Binder side chains at the surface loops of an enamine/imine deaminase

Target, an enamine/imine deaminase: MKNVVKTDQAPGAIGPYSQGIQVGDMYFFSGQIPLVPSTGEMPEGIEAQAHQALKNVKGLLESQELSFSNVVKTTVFLDNMDDFTTVNGIYAEYFVEPYPARSAVEVAKLPKGALIEVEVIAKK

Starting design, a 63-residue minibinder: RSGRVRVQKGPYIVIIDDDYYFVLDAATKKRVSDVDSVTQDPNDPDIYRVIFKDGTSFDVRTQ

Predicted structure:
Amino acid sequence: MKNVVKTDQAPGAIGPYSQGIQVGDMYFFSGQIPLVPSTGEMPEGIEAQAHQALKNVKGLLESQELSFSNVVKTTVFLDNMDDFTTVNGIYAEYFVEPYPARSAVEVAKLPKGALIEVEVIAKK
Amino acid sequence: RSGRVRVQKGPYIVIIDDDYYFVLDAATKKRVSDVDSVTQDPNDPDIYRVIFKDGTSFDVRTQ
């Protein structure tokens, strides 16, 4: 069955979605835009936003006693693909070998004018 | 900001920003860790309920 992930270590969810869903040993986390969990503010610029989005992913993982080493798939949504090299450098600070499978795509718009959103799937 | 609302109710600051919420201690400005959920009233879109892990709750009005 589905277990709902709830934590204050990432932006809180209102509406018809969960911060994450656990099914067996698999975890499906909602995509993270770079809102600061303690204030709800969004930092300016792709570097600060990439760090904050990944810190929110960290918050979700740690709430379930997981780490980045448990992540098996990432999807990186970018407002502008020209930011990919910068984002990739920051991404490499958080993930460890063996690296998760990854998609990276440019989108027309992200919520709240975000420059990046990071979605992960993890396995315990 | 048109999609972001901040309301103080007693010792709490409740921030509603579209489909995200944040609940802070008004004195320390730190995130309150014993909140379970925030839900919008199905009959009044301006009312939100903050529900704590112990099952207690309070409502805030954003308008």

The site consists of target loops spanning Lys6 to Tyr17, Ile33 to Glu41 and Pro111 to Gly113. Binder residues 19 and 21 pair their backbones with target Ile14 and Gly12, while binder Tyr20 and Phe22 lie against target Pro11 and Leu35. Charged residues surround this centre. All structures and binding effects described here are computed, not measured in a laboratory. Changes always refer to the binder, and each design is compared with the working design, the best so far, initially the starting sequence.

Computed against the working design, Ile15Thr, Tyr21Val, Phe22Trp and Gln63Arg are negative for binding. No reliable pose emerges. Tyr21 covered target Gly12 to Ile14, and Phe22 met target Pro11, Leu35, Pro37 and Gly40, so resizing both may spoil the fit.

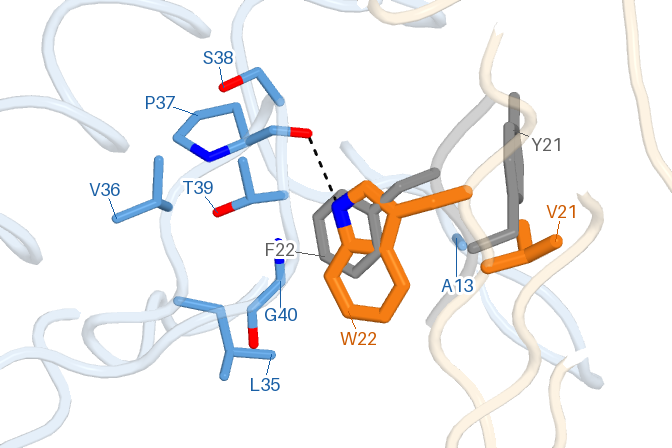
Phe22Trp and Tyr21Val with target Ala13 and Leu35 to Gly40; old side chains are gray, new ones orange and target residues blue. The close-ups each come from a single predicted structure, whose polar contacts are dashed; the text counts only contacts that most of the models share.

The design with Ile15Glu, Arg31Glu and Val38Leu is predicted to associate far less readily, and its placement is uncertain. Arg31 donated hydrogen bonds to the backbone of target Asp8, Ala10 and Pro37. Glutamate cannot replace them and may repel that aspartate.

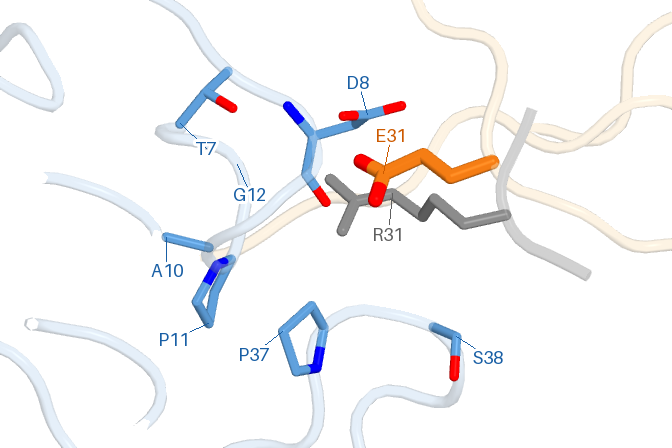
Arg31Glu with target Asp8, Ala10 and Pro37.

Computationally, Asp19Phe, Tyr20Trp, Tyr21Leu and Phe22Ile compare very unfavorably with the working design. The model settles on no complex. All belong to the central stretch lying on target Pro11 to Ile14 and Leu35, where hydrophobicity alone seems no substitute for shape.

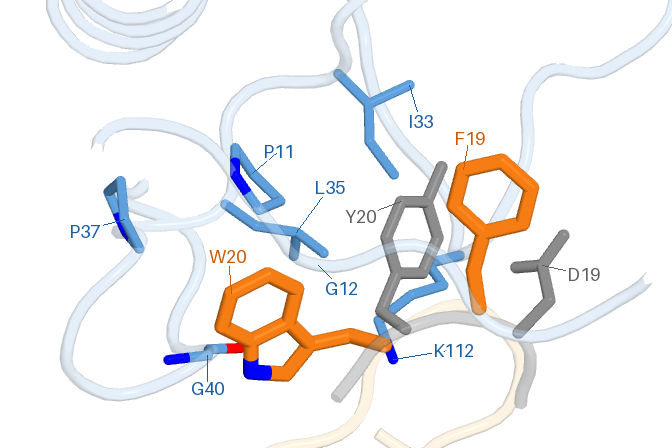
Tyr20Trp and Asp19Phe with target Pro11, Ile33 and Leu35.

Relative to the working design, Arg4Ser, Asp17Tyr, Leu24Ser and Lys29Phe are expected to bind about the same, and are not kept. Ser4 gives up the salt bridge to target Glu41, and Ser24 only grazes target Ser38. Tyr17 trades a salt bridge with target Lys112 for packing against that lysine and Leu35, which may offset the losses.

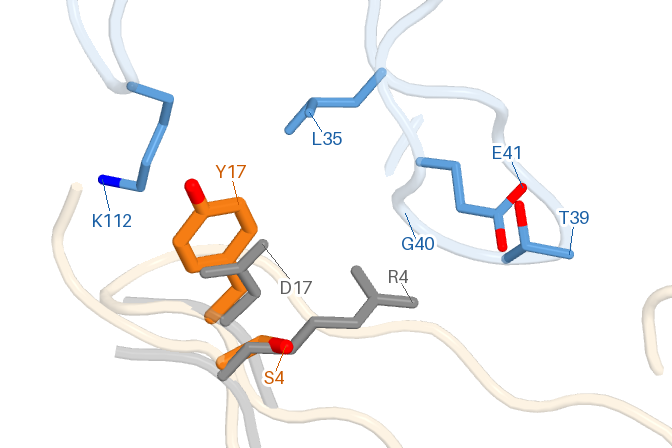
Asp17Tyr and Arg4Ser with target Leu35, Glu41 and Lys112.

With Ser2Pro, Asp18Glu and Leu24Phe, predicted affinity rises greatly, and this becomes the working design. Where leucine reached target Ser38, the broader Phe24 ring also covers Thr39. Glu18 preserves the salt bridge to target Lys112, and Pro2 makes no steady contact. The ring is a plausible contributor, although it is not tested alone.

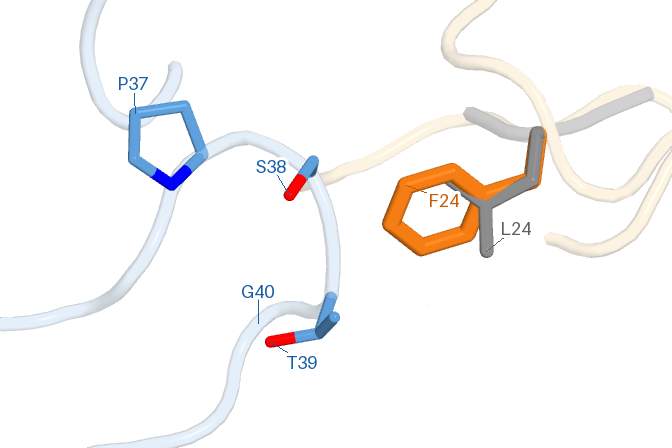
Leu24Phe with target Pro37 to Gly40.

According to the prediction, Asp19Leu, Tyr20Val, Ser37Glu and Val38Phe make binding far worse. Leu19 retains its backbone bonds, but the short Val20 no longer reaches target Ile33. Phe38 rests on target Ile14 while binder Tyr48 loses it, suggesting crowding. A new salt bridge from Glu37 to target Lys6 does not rescue the design.

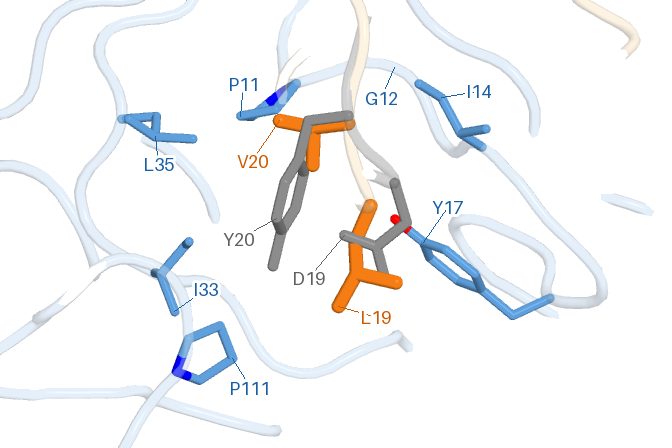
Tyr20Val and Asp19Leu with target Pro11, Ile14, Tyr17 and Ile33.

Asp17Arg, Phe22Tyr, Phe24Gln and Val38Phe together are computed to be strongly negative for binding, leaving no dependable pose. Arginine puts a positive charge where aspartate paired with target Lys112, and Gln24 removes the ring over target Ser38 and Thr39. Either could contribute.

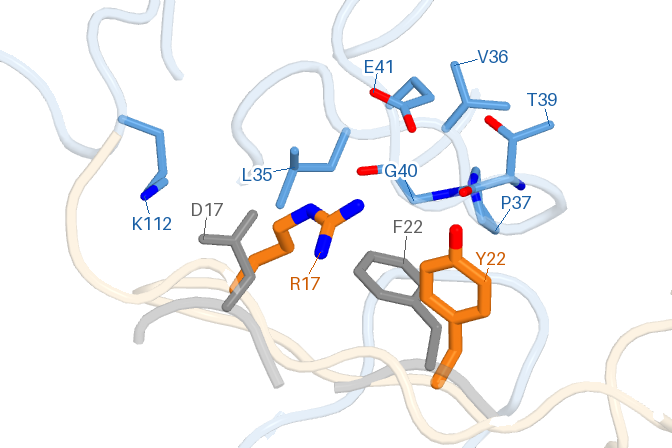
Phe22Tyr and Asp17Arg, overlaid on the earlier pose, with target Leu35, Pro37 and Lys112.

The Ile15Val, Asp19Gly and Ser33Pro design is modelled as associating less readily. Gly19 keeps the backbone bonds to target Ile14 and Tyr17 but loses the packing on Tyr17, and its flexibility may loosen the loop. Elsewhere, binder Glu18 loses its salt bridge to target Lys112.

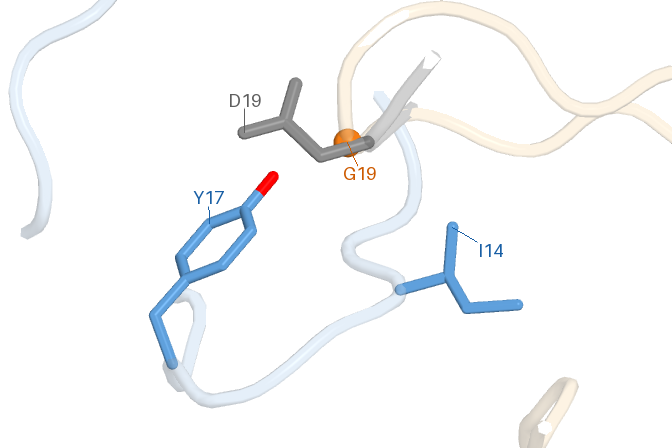
Asp19Gly with target Ile14 and Tyr17.

In the computation, the binder carrying Ile16Ala, Asp17Asn and Ser33Glu fares much worse and cannot be placed with confidence. Ala16 shortens a side chain that touched target Ile14, Asn17 removes a charge facing target Lys112, and Glu33 adds an acid where serine brushed target Asp8.

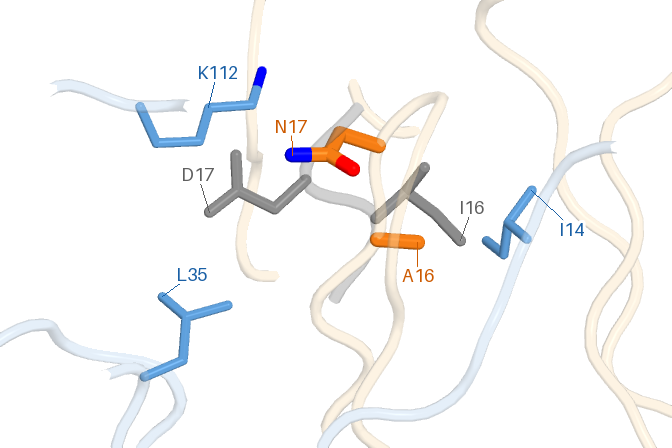
Asp17Asn and Ile16Ala with target Ile14, Leu35 and Lys112.

Arg1Gln, Gly3Phe, Ile16Leu and Asp19Ala are predicted to bind better, and all are carried forward. The previously unengaged amino terminus joins the interface: Gln1 hydrogen-bonds to target Lys112, and Phe3 lies against that lysine and Leu35. Leu16 still touches target Ile14, and Ala19 keeps the backbone bonds. The added surface may outweigh the loss of the salt bridge between binder Arg4 and target Glu41.

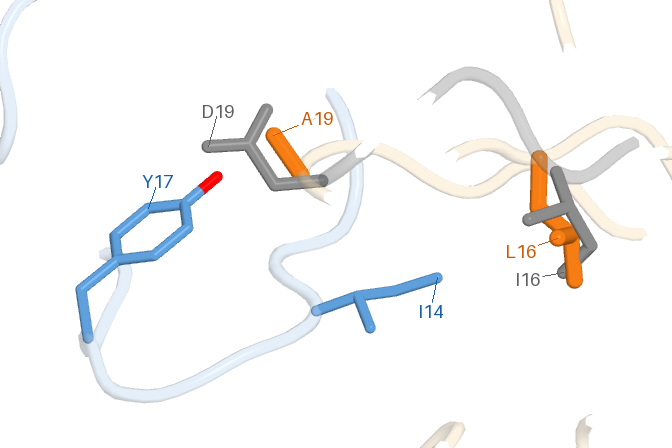
Asp19Ala and Ile16Leu with target Ile14 and Tyr17.

For Pro2Val, Ala19Leu and Phe24Asp, computed affinity falls sharply, with no trustworthy pose. Asp24 replaces the ring over target Ser38 and Thr39 with a charge that is costly to bury, while Leu19 adds bulk where the backbone did the binding.

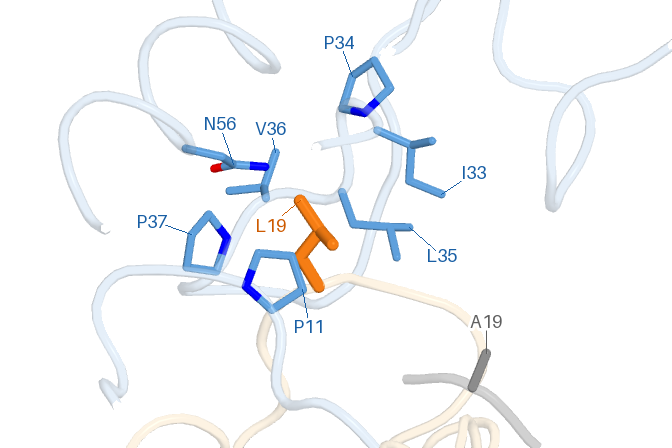
Ala19Leu, overlaid on the earlier pose, with target Pro11 and Ile33 to Pro37.

The prediction has Tyr21Ala, Phe22Trp, Lys29Gly and Asp54Asn binding far worse. Ala21 keeps its backbone bond to target Gly12 but stops covering Gly12 and Ala13. Trp22 exchanges packing on target Pro37 for a hydrogen bond, and binder Gln1 loses its bonds to target Lys112. Backbone pairing alone appears insufficient.

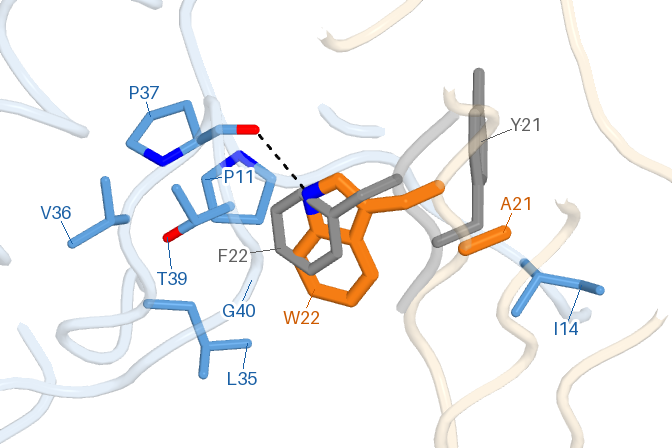
Phe22Trp and Tyr21Ala with target Pro11, Ile14, Leu35 and Pro37.

Computed against the working design, Asp17Asn, Glu18Lys and Tyr20Arg are strongly negative, and the pose is unresolved. They turn an acidic loop basic beside target Lys112 and remove the ring from target Ile33 and Leu35. Repulsion and lost packing are both likely.

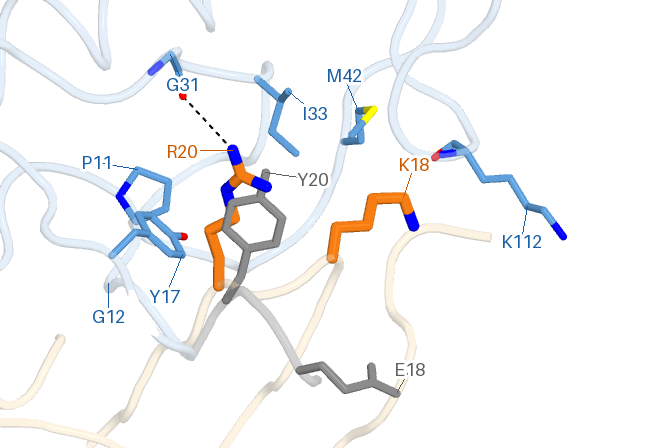
Tyr20Arg and Glu18Lys with target Pro11, Ile33 and Lys112.

The design bearing Gln1Arg, Ala19Gln, Phe22Val and Phe24Trp is expected to associate far less readily. Val22 touches only target Thr39, abandoning the Pro11, Leu35, Pro37 and Gly40 patch that phenylalanine filled, which may be the main cost. Trp24 hydrogen-bonds to target Ser38, while Arg1 and Gln19 retain their backbone bonds.

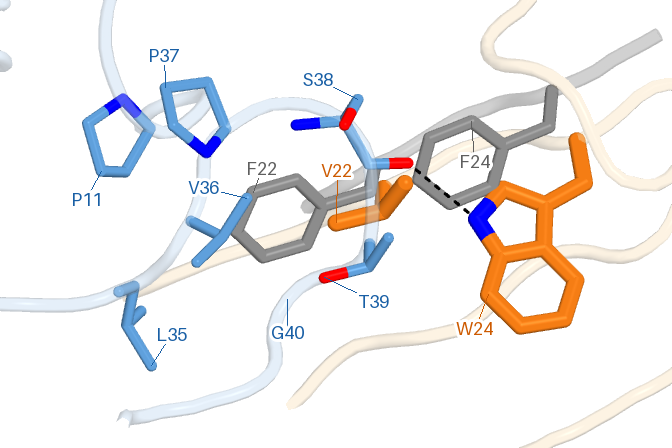
Phe22Val and Phe24Trp with target Pro11 and Leu35 to Gly40.

Computationally, Val38Ala, Val50Ile and Thr62Val compare favorably, and together they give the new working design. Ala38 touches target Ile14 as valine did, positions 50 and 62 make no steady contact, and binder Leu16 and Tyr21 actually lose Ile14. The contacts do not explain the gain.

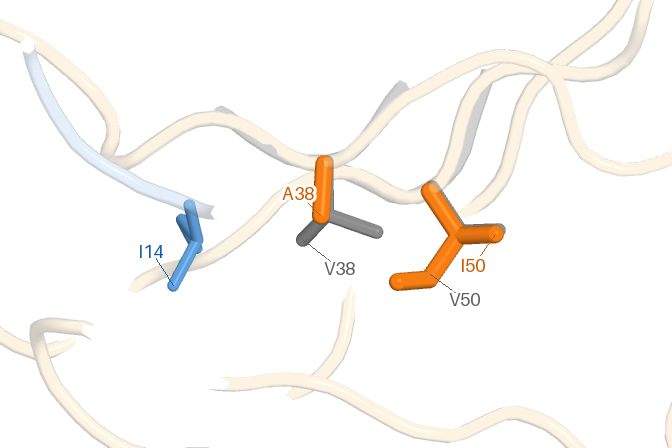
Val38Ala and Val50Ile with target Ile14.

Relative to the working design, Phe24Lys, Arg31Glu and Ala38Val are predicted to bind far worse, without a credible pose. The ring over target Ser38 and Thr39 disappears, and an acid again replaces the arginine that bonded to the backbone around target Asp8.

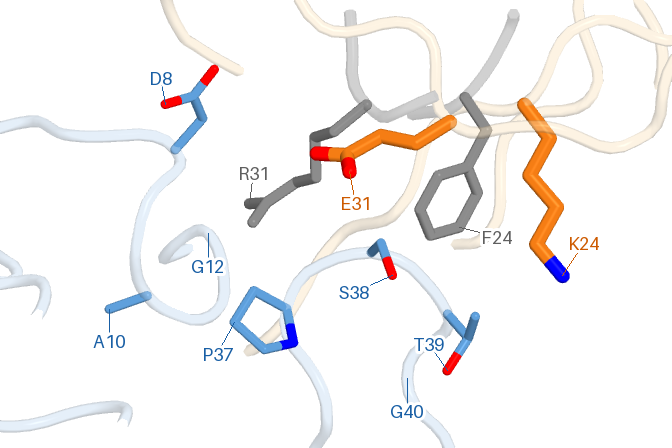
Arg31Glu and Phe24Lys with target Asp8, Ala10, Ser38 and Thr39.

With Phe3Leu, Asp17Gln and Asp36Lys, modelled affinity drops steeply and the binder's position is uncertain. The aspartates formed salt bridges with target Lys112 and Lys6, respectively. Neither replacement can do so, and Lys36 may repel its former partner.

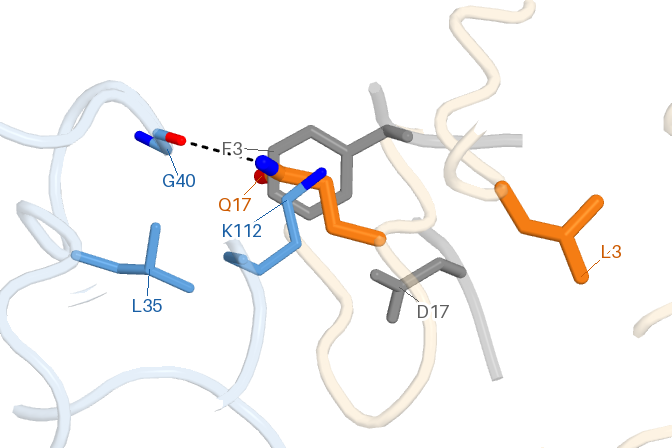
Asp17Gln and Phe3Leu with target Leu35, Gly40 and Lys112.

According to the prediction, Phe3Tyr, Glu18Asn and Arg31Gln bind far worse. Tyr3 leaves target Leu35 and Lys112, perhaps because its hydroxyl fits poorly, and binder Gln1 also lets go of that lysine. The shorter Gln31 bonds to target Asp8 and Pro37 but misses Ala10.

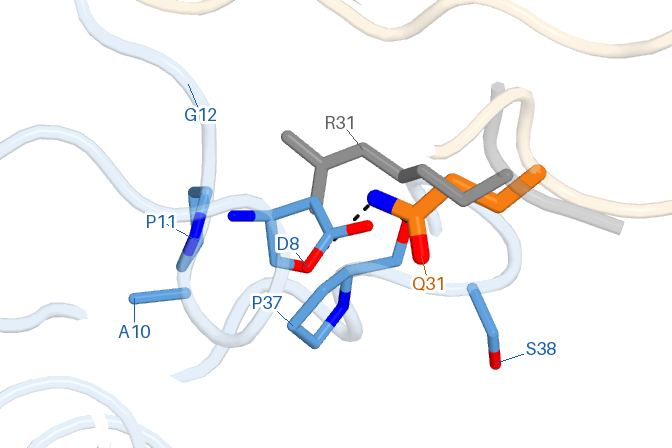
Arg31Gln with target Asp8, Ala10 and Pro37.

The computed effect of Gln1His, Phe3Glu and Asp17Glu is strongly negative. Glu17 keeps the salt bridge to target Lys112, but neither His1 nor Glu3 holds the target. Nearby acidity apparently cannot replace the packing of the amino terminus.

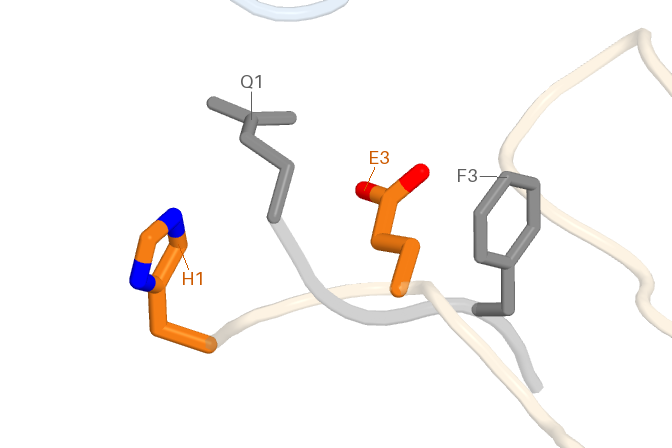
Gln1His and Phe3Glu, with the old binder overlaid on the new pose and no target residue close enough to draw.

The best design overall carries Arg1Gln, Ser2Pro, Gly3Phe, Ile16Leu, Asp18Glu, Asp19Ala, Leu24Phe, Val38Ala, Val50Ile and Thr62Val. It is predicted to bind far better than the start, with a confidently modelled interface.

Final sequence: QPFRVRVQKGPYIVILDEAYYFVFDAATKKRVSDVDSATQDPNDPDIYRIIFKDGTSFDVRVQ

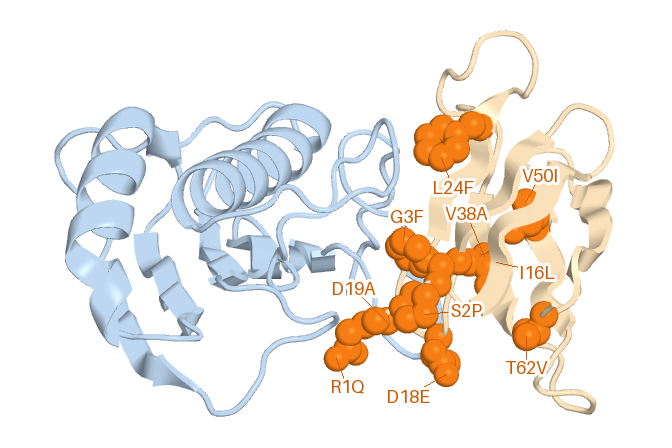
The final complex, with the target pale blue, the binder pale orange and side chains that differ from the start as orange spheres.

Because every change was made alongside others, preferences at single positions remain inferences. The predictions favor an aromatic centre on the binder: Tyr20 against target Ile33 and Leu35, Tyr21 over target Gly12 and Ala13, Phe22 between target Pro11, Leu35, Pro37 and Gly40, and Phe24 over target Ser38 and Thr39. Binder Phe3 and Gln1 extend the interface across target Leu35 and Lys112. Alanine suits binder position 19, which binds through its backbone, and position 38, which joins Tyr48 against target Ile14.

At the rim, the predictions favor binder Arg31 for the backbone of target Asp8, Ala10 and Pro37, Asp36 for target Lys6, and Arg6 for target Glu41. Binder position 17 faces target Lys112 with an acid, although tyrosine packing there may be tolerated. They argue against shrinking the central rings or replacing them with tryptophan, putting a charge at position 3, 20 or 24, adding bulk at 19 or 38, and placing like charges opposite the target's lysines or Asp8.